Changes to a minibinder against a Sphingomonadaceae calcium-binding protein

The target is a calcium-binding protein from Sphingomonadaceae, or possibly one domain of it. Its site combines an N-terminal helix with loops rich in aromatic and acidic residues.

Target sequence: MAFGANALEAAQERQAILDALPAGYTYSGCNEVRAAGVAPLYSYEPGFSERLDGDGDGIGCEPYRGQ

Starting minibinder, 80 residues: GNSGSLSSDEIDDIIDETVDILKDHPNAIIIRGMAEIFVEEIPKEDLEKAFEKMEKKAKGNPKLKRFLEIARKIHKKRNS

Computed backbone of the complex, before any changes:
Amino acid sequence: MAFGANALEAAQERQAILDALPAGYTYSGCNEVRAAGVAPLYSYEPGFSERLDGDGDGIGCEPYRGQ
Amino acid sequence: GNSGSLSSDEIDDIIDETVDILKDHPNAIIIRGMAEIFVEEIPKEDLEKAFEKMEKKAKGNPKLKRFLEIARKIHKKRNS
């Protein structure tokens, strides 16, 4: 029941981080993306580049599964 | 009583709430952020039921269709 407002607030915080990036900026690697708290990062989002997306599916810096 | 999977009514409420929020927040970054939290917070055993229910509603709702596509992709990646 408490999903909507909490999820929106968290998504807005993430959006604010991404919207603050300079135009054309891309993160240098997934360590930087995770340190910023915005992993995983999608191809349509600020800061994305293909170097973040090892399997080329449009999602960079996916969470490590076994942890 | 406590813990157990979500009821069908609780899943419907979450989906309706999501639809309502997406009307006011059509931004793709917001849609993706909420999809991430949806997959994270909904119990694993309820996610497939929720996806099925969402799929039926998404046929007339492009924002929910986008949300569902992203949520399914996140779920699949986390459970592959």

Nothing here is measured in a lab: the structures and the effects of the changes are all computed predictions.

At the start, binder helices 1 and 2 lie against the target helix, along F3, G4, A7, L8, A11, Q12 and Q15. Binder helix 2 also reaches target R14 and the loop carrying P40, Y42, Y44 and E45, while binder helix 4 meets the target's acidic D55, D57 and E62. Each trial is built on, and compared with, the best design so far, called the reference.

Trial 1. T18I/R32H has a large positive predicted effect and becomes the reference. On binder helix 1, T18 only grazes target F3, whereas I18 packs against it. On helix 2, R32 contacts target P40, Y42 and Y44 and forms a salt bridge with E45, but sits close to the like charge of target R14. H32 hydrogen-bonds to both R14 and E45 and stays against Y42. Elsewhere, binder I37 picks up target A10, and binder K73 loses its hydrogen bond to the backbone of target D57. Better cover for F3 and relief of charge repulsion are both plausible causes, but neither change is tested alone.

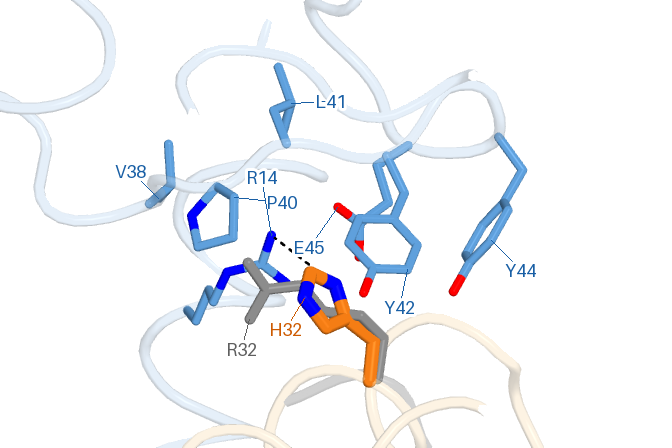
Close-up of R32H with target R14, V38, P40, L41, Y42, Y44 and E45, showing the old side chain in gray, the new one in orange and the target residues in blue. The close-ups each come from a single predicted structure, whose polar contacts are dashed; a bond that most other predictions lack is treated as absent in the text.

Trial 2. D9E is predicted to be tolerated, with no gain, so the reference stays. Neither acid at this position on binder helix 1 makes a lasting contact with the target, and the extra methylene leaves the charge as it was.

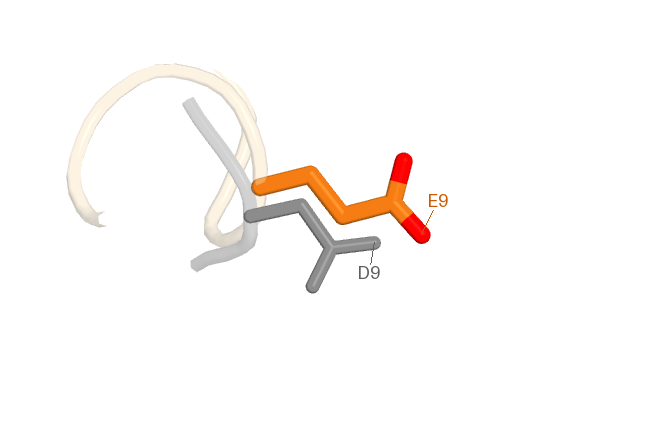
Close-up of D9E, with no target residue near enough to be drawn.

Trial 3. N27S/K63N leaves predicted affinity about level and is not carried forward. In the binder loop before helix 2, S27 forms a hydrogen bond to target Q15, which N27 only brushes. Position 63, on binder helix 4, has no stable target contact with either side chain. The new bond may do little more than replace a bond to water.

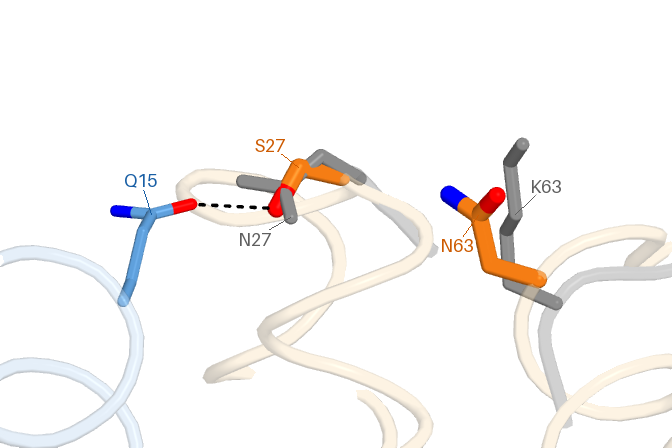
Close-up of N27S/K63N with target Q15.

Trial 4. K73E is predicted to be advantageous and joins the reference. K73, on binder helix 4, rests against target I59, while E73 hardly reaches it, so direct contacts do not explain the gain. Charge offers a likely reason: I59 lies among the target's D55, D57 and E62, and the change alters the electrostatics there. Yet an acid would ordinarily be repelled by that patch, so the benefit may instead come from removing a lysine that fits poorly.

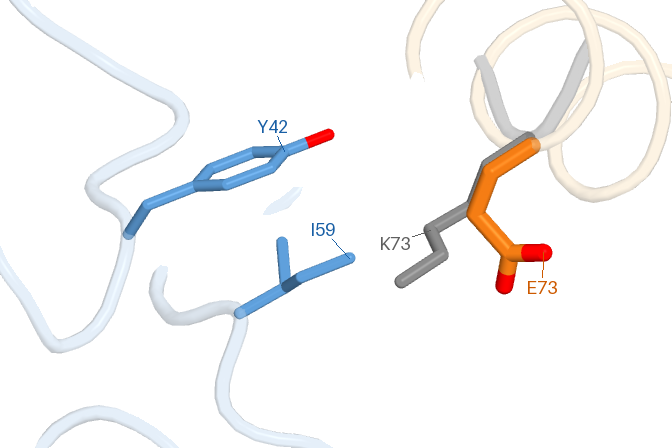
Close-up of K73E with target Y42 and I59.

Trial 5. With H32K/I37F, predicted affinity falls sharply, and the pair is dropped. On binder helix 2, K32 lies against target Y42 and Y44 but lacks the histidine's hydrogen bond to E45. F37 keeps the isoleucine's contacts with target F3, A7 and A10 and adds N6. Packing is lost elsewhere, between binder E17, I18 and I70 and target G4, F3 and Y42, respectively. The lysine may bring back repulsion from target R14, or the bulky ring may wedge the helices apart; the trial cannot separate the two.

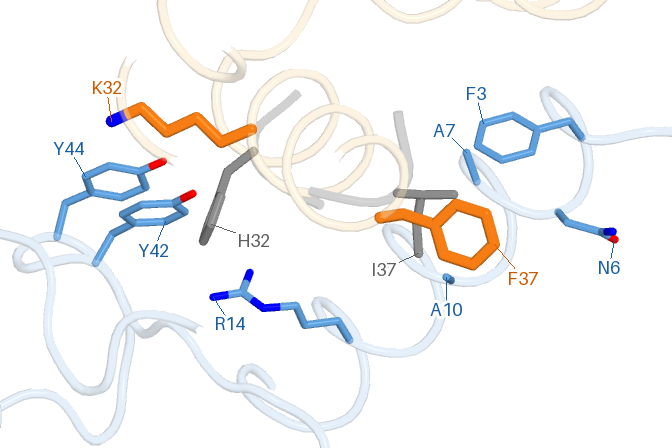
Close-up of H32K/I37F with target F3, N6, A7, A10, R14, Y42 and Y44.

Trial 6. F38W is predicted to destabilize the complex severely, so the reference keeps phenylalanine. F38, on binder helix 2, packs against target F3, whereas W38 makes only glancing contact. Binder I18 also loses F3, and packing against target E45 passes from binder H32 to I29. The indole is probably too large for the space around F3 and shifts the neighboring side chains.

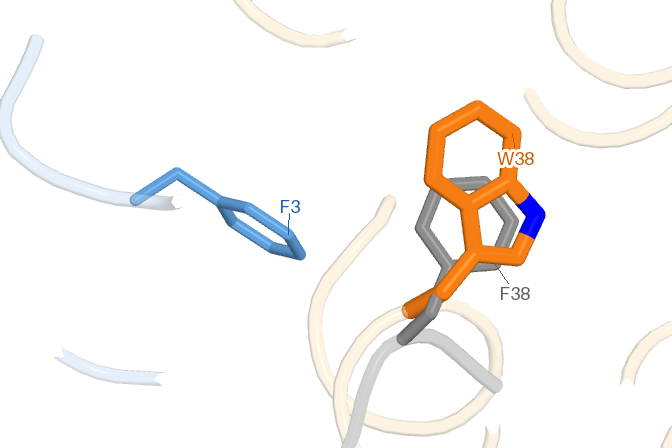
Close-up of F38W with target F3.

Trial 7. The predicted effect of E41Q is neutral, and the reference is unchanged. E41, on binder helix 2, lies against target F3, and the similarly sized but uncharged Q41 only skims it. Neither the charge nor this particular contact with F3 appears to contribute much.

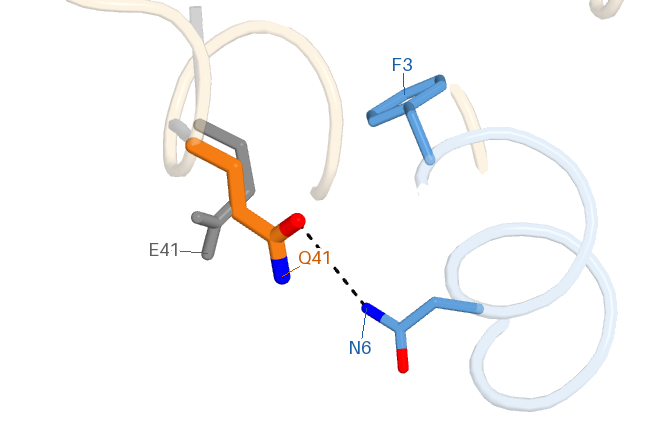
Close-up of E41Q with target F3 and N6.

Trial 8. D20E makes no appreciable difference to predicted affinity and is not kept. Although it is next to I21 on binder helix 1, position 20 has no persistent target contact with either acid. Consecutive residues in a helix point in different directions, so one can sit in the interface while its neighbor stays out.

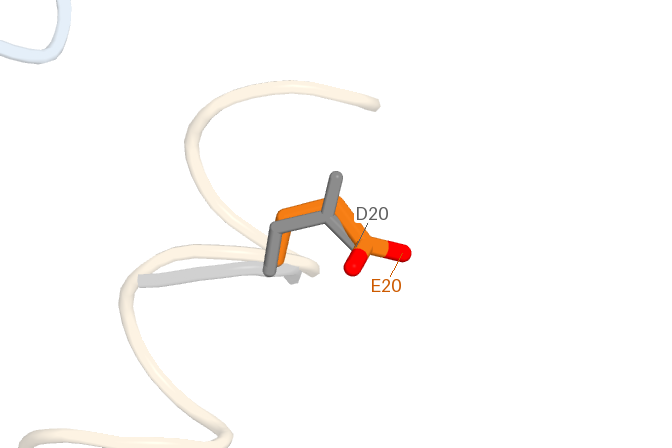
Close-up of D20E, with no target residue close enough to show.

Trial 9. E36D is predicted to be damaging, and the reference retains glutamate. E36, on binder helix 2, packs against target P40; the shorter D36 only grazes A39 and P40. A salt bridge appears between binder K77 and target D55 but does not make up the loss. Since the charge is the same, the likely cause is reach, with glutamate's extra methylene supplying a surface for the proline ring.

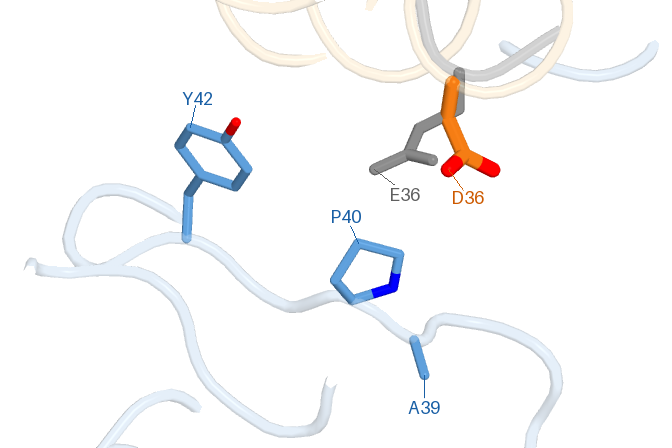
Close-up of E36D with target A39, P40 and Y42.

Trial 10. With P26G, predicted affinity rises, and the variant becomes the reference. Neither residue holds a contact with the target, so contacts do not account for the result. Position 26 lies in the loop joining binder helices 1 and 2. Exchanging rigid proline for flexible glycine may let those helices settle more comfortably around the target helix.

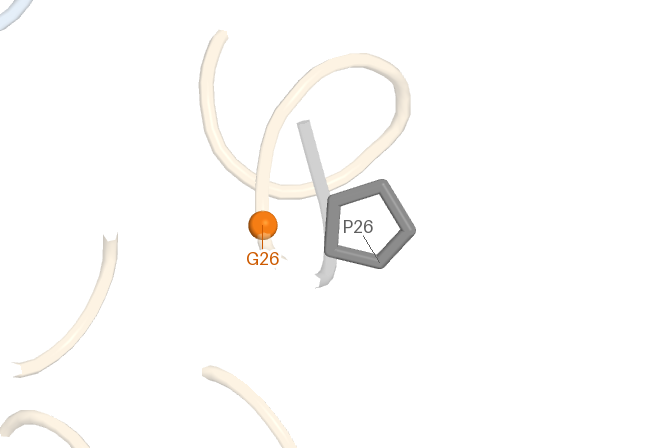
Close-up of P26G, with no target residue within drawing range.

Trial 11. L47I is predicted to be tolerated but brings no advantage, and it is set aside. This position on binder helix 3 does not engage the target before or after the change. The side chain keeps its size and hydrophobic character, and the binder seems to accommodate the different branching.

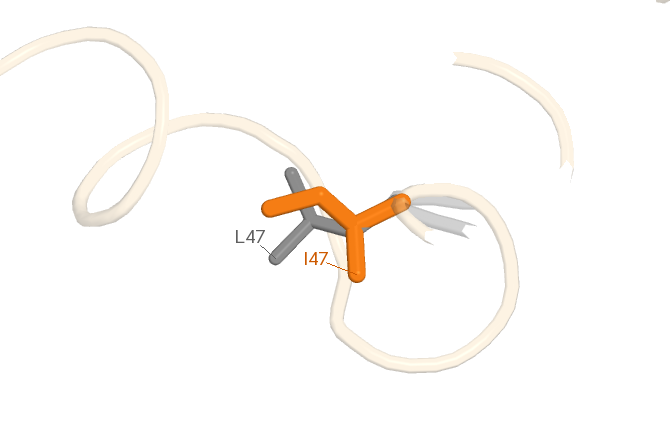
Close-up of L47I, with no target residue near enough to appear.

Trial 12. A28P/E40D has a neutral predicted effect, leaving the reference as it is. At the start of binder helix 2, P28 lies against target Y44 just as A28 does; proline is generally easier to accept in a helix's first turn than in its middle. Farther along that helix, neither E40 nor D40 has a lasting target contact. Binder I37 loses its contact with target A10 at no evident net cost.

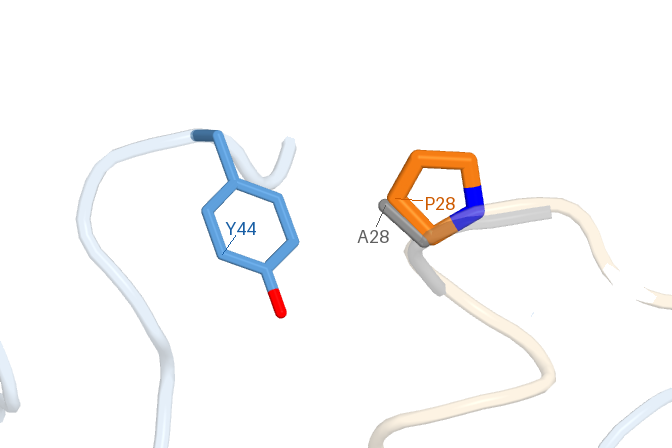
Close-up of A28P with target Y44.

Trial 13. Predicted affinity holds steady with I15V, which is not adopted. Neither side chain at this position on binder helix 1 stays in contact with the target. Elsewhere, binder E17 gains a hydrogen bond to the backbone of target A5, and binder I42 meets target F3. The smaller valine may allow some repacking, but the added contacts yield no predicted benefit.

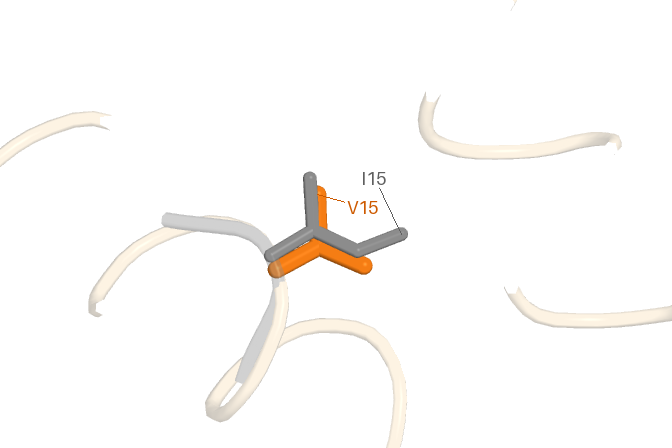
Close-up of I15V, with no target residue close enough to be drawn.

Trial 14. K49E is predicted to neither stabilize nor destabilize the complex, so the reference stands. The change reverses a charge on binder helix 3, where neither lysine nor glutamate has a regular partner on the target. The position is presumably too far from the site for its charge to matter.

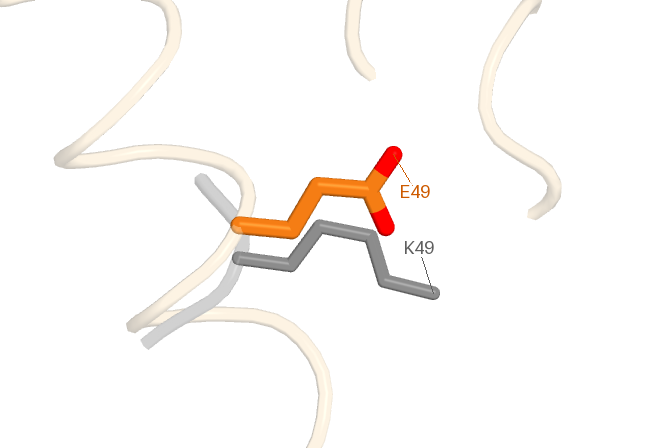
Close-up of K49E, with no target residue near enough to show.

Trial 15. K77R is predicted to be tolerated, without improving on the reference, and lysine stays. On binder helix 4, both residues form salt bridges with target D57 and E62 and pack against E62. R77 adds a backbone hydrogen bond to target R65. The positive charge that both side chains offer to this acidic loop probably matters more than their shape.

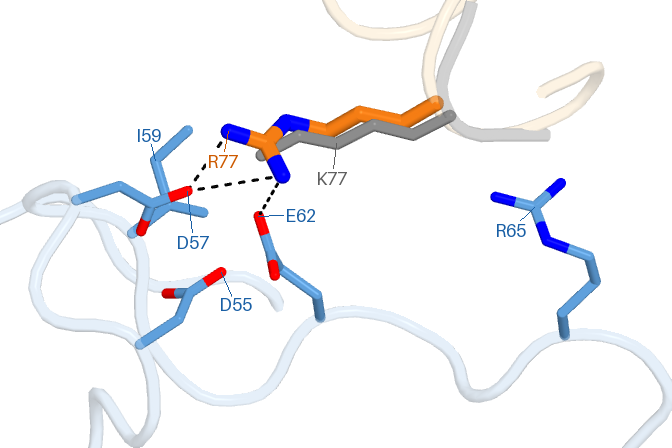
Close-up of K77R with target D55, D57, I59, E62 and R65.

Trial 16. I21F has a large negative predicted effect and is discarded. I21, on binder helix 1, fits against target G4 and L8. The variant cannot be placed reliably on the target, so there are no new contacts to interpret. Because glycine has no side chain, the helices can approach closely at G4, and a phenyl ring may be too large for that gap.

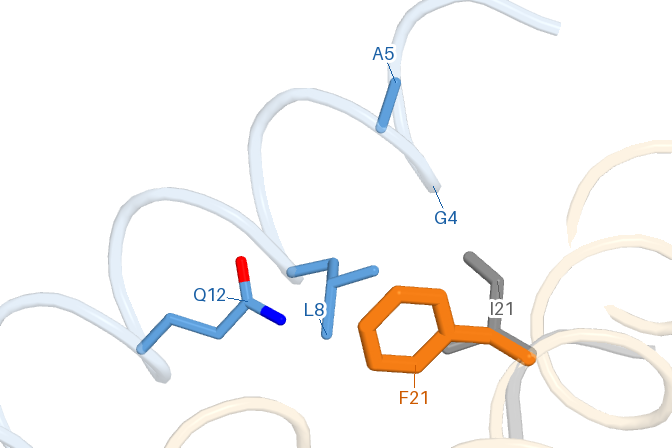
Close-up of I21F, laid onto the earlier design's pose, with target G4, A5, L8 and Q12.

Trial 17. E73A leaves predicted affinity essentially unchanged, and the reference keeps glutamate. E73, on binder helix 4, only brushes target Y42 and I59, and A73 has no consistent target contact. That alanine does about as well suggests the gain in trial 4 comes from losing lysine, with little owed to the negative charge.

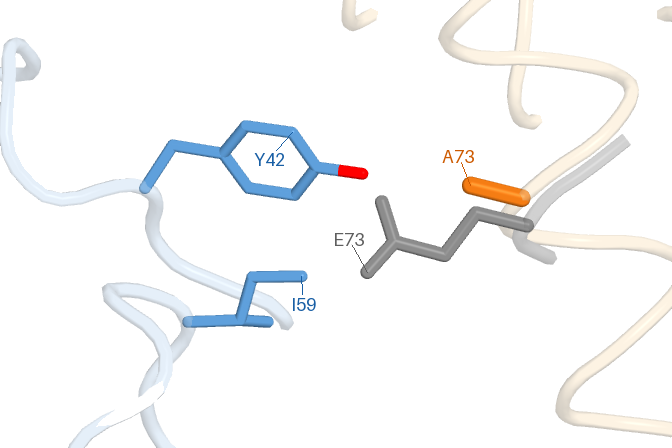
Close-up of E73A with target Y42 and I59.

The best design overall is the reference set in trial 10, carrying T18I/P26G/R32H/K73E. Its interface is modelled with confidence, and its predicted advantage over the starting design is large.

Final design: GNSGSLSSDEIDDIIDEIVDILKDHGNAIIIHGMAEIFVEEIPKEDLEKAFEKMEKKAKGNPKLKRFLEIAREIHKKRNS

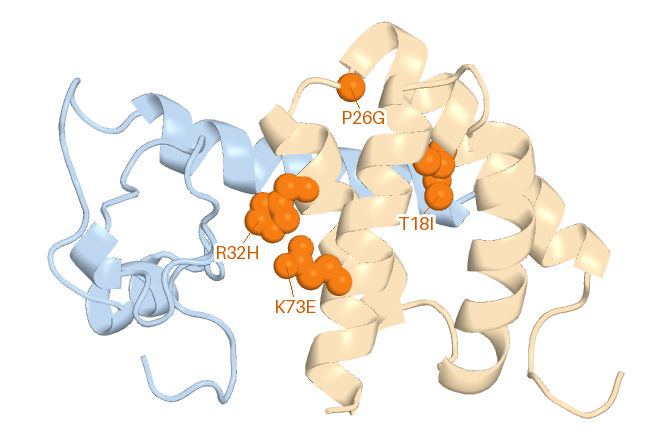
The whole final complex, with the target in pale blue, the binder in pale orange and the side chains that differ from the start as orange spheres.

Against the target helix, the predictions favor a closely fitted hydrophobic surface. Binder I14, I18, I37 and F38 surround target F3, binder I21 and M34 cover target G4, A7 and L8, and binder I29 and I30 extend the surface to target Q15. Binder E17 adds a hydrogen bond to the backbone of target G4. Several of these positions are never varied, so their roles rest on modelled contacts alone. Extra bulk is the thing to avoid: phenylalanine at 21 and tryptophan at 38 are each predicted to be highly damaging, and phenylalanine at 37 is suspect, though tested only in a pair.

At the target loops, the predictions favor histidine at binder position 32, where it can hydrogen-bond to target R14 and E45. Arginine and lysine there both belong to poorer designs, although no trial isolates the position. Position 36 does better with glutamate, which reaches target P40, than with aspartate, and either lysine or arginine at 77 pairs with target D57 and E62. Glutamate or alanine is preferred to lysine at binder position 73, and glycine to proline at 26, even though none of these preferred residues makes substantial contact with the target.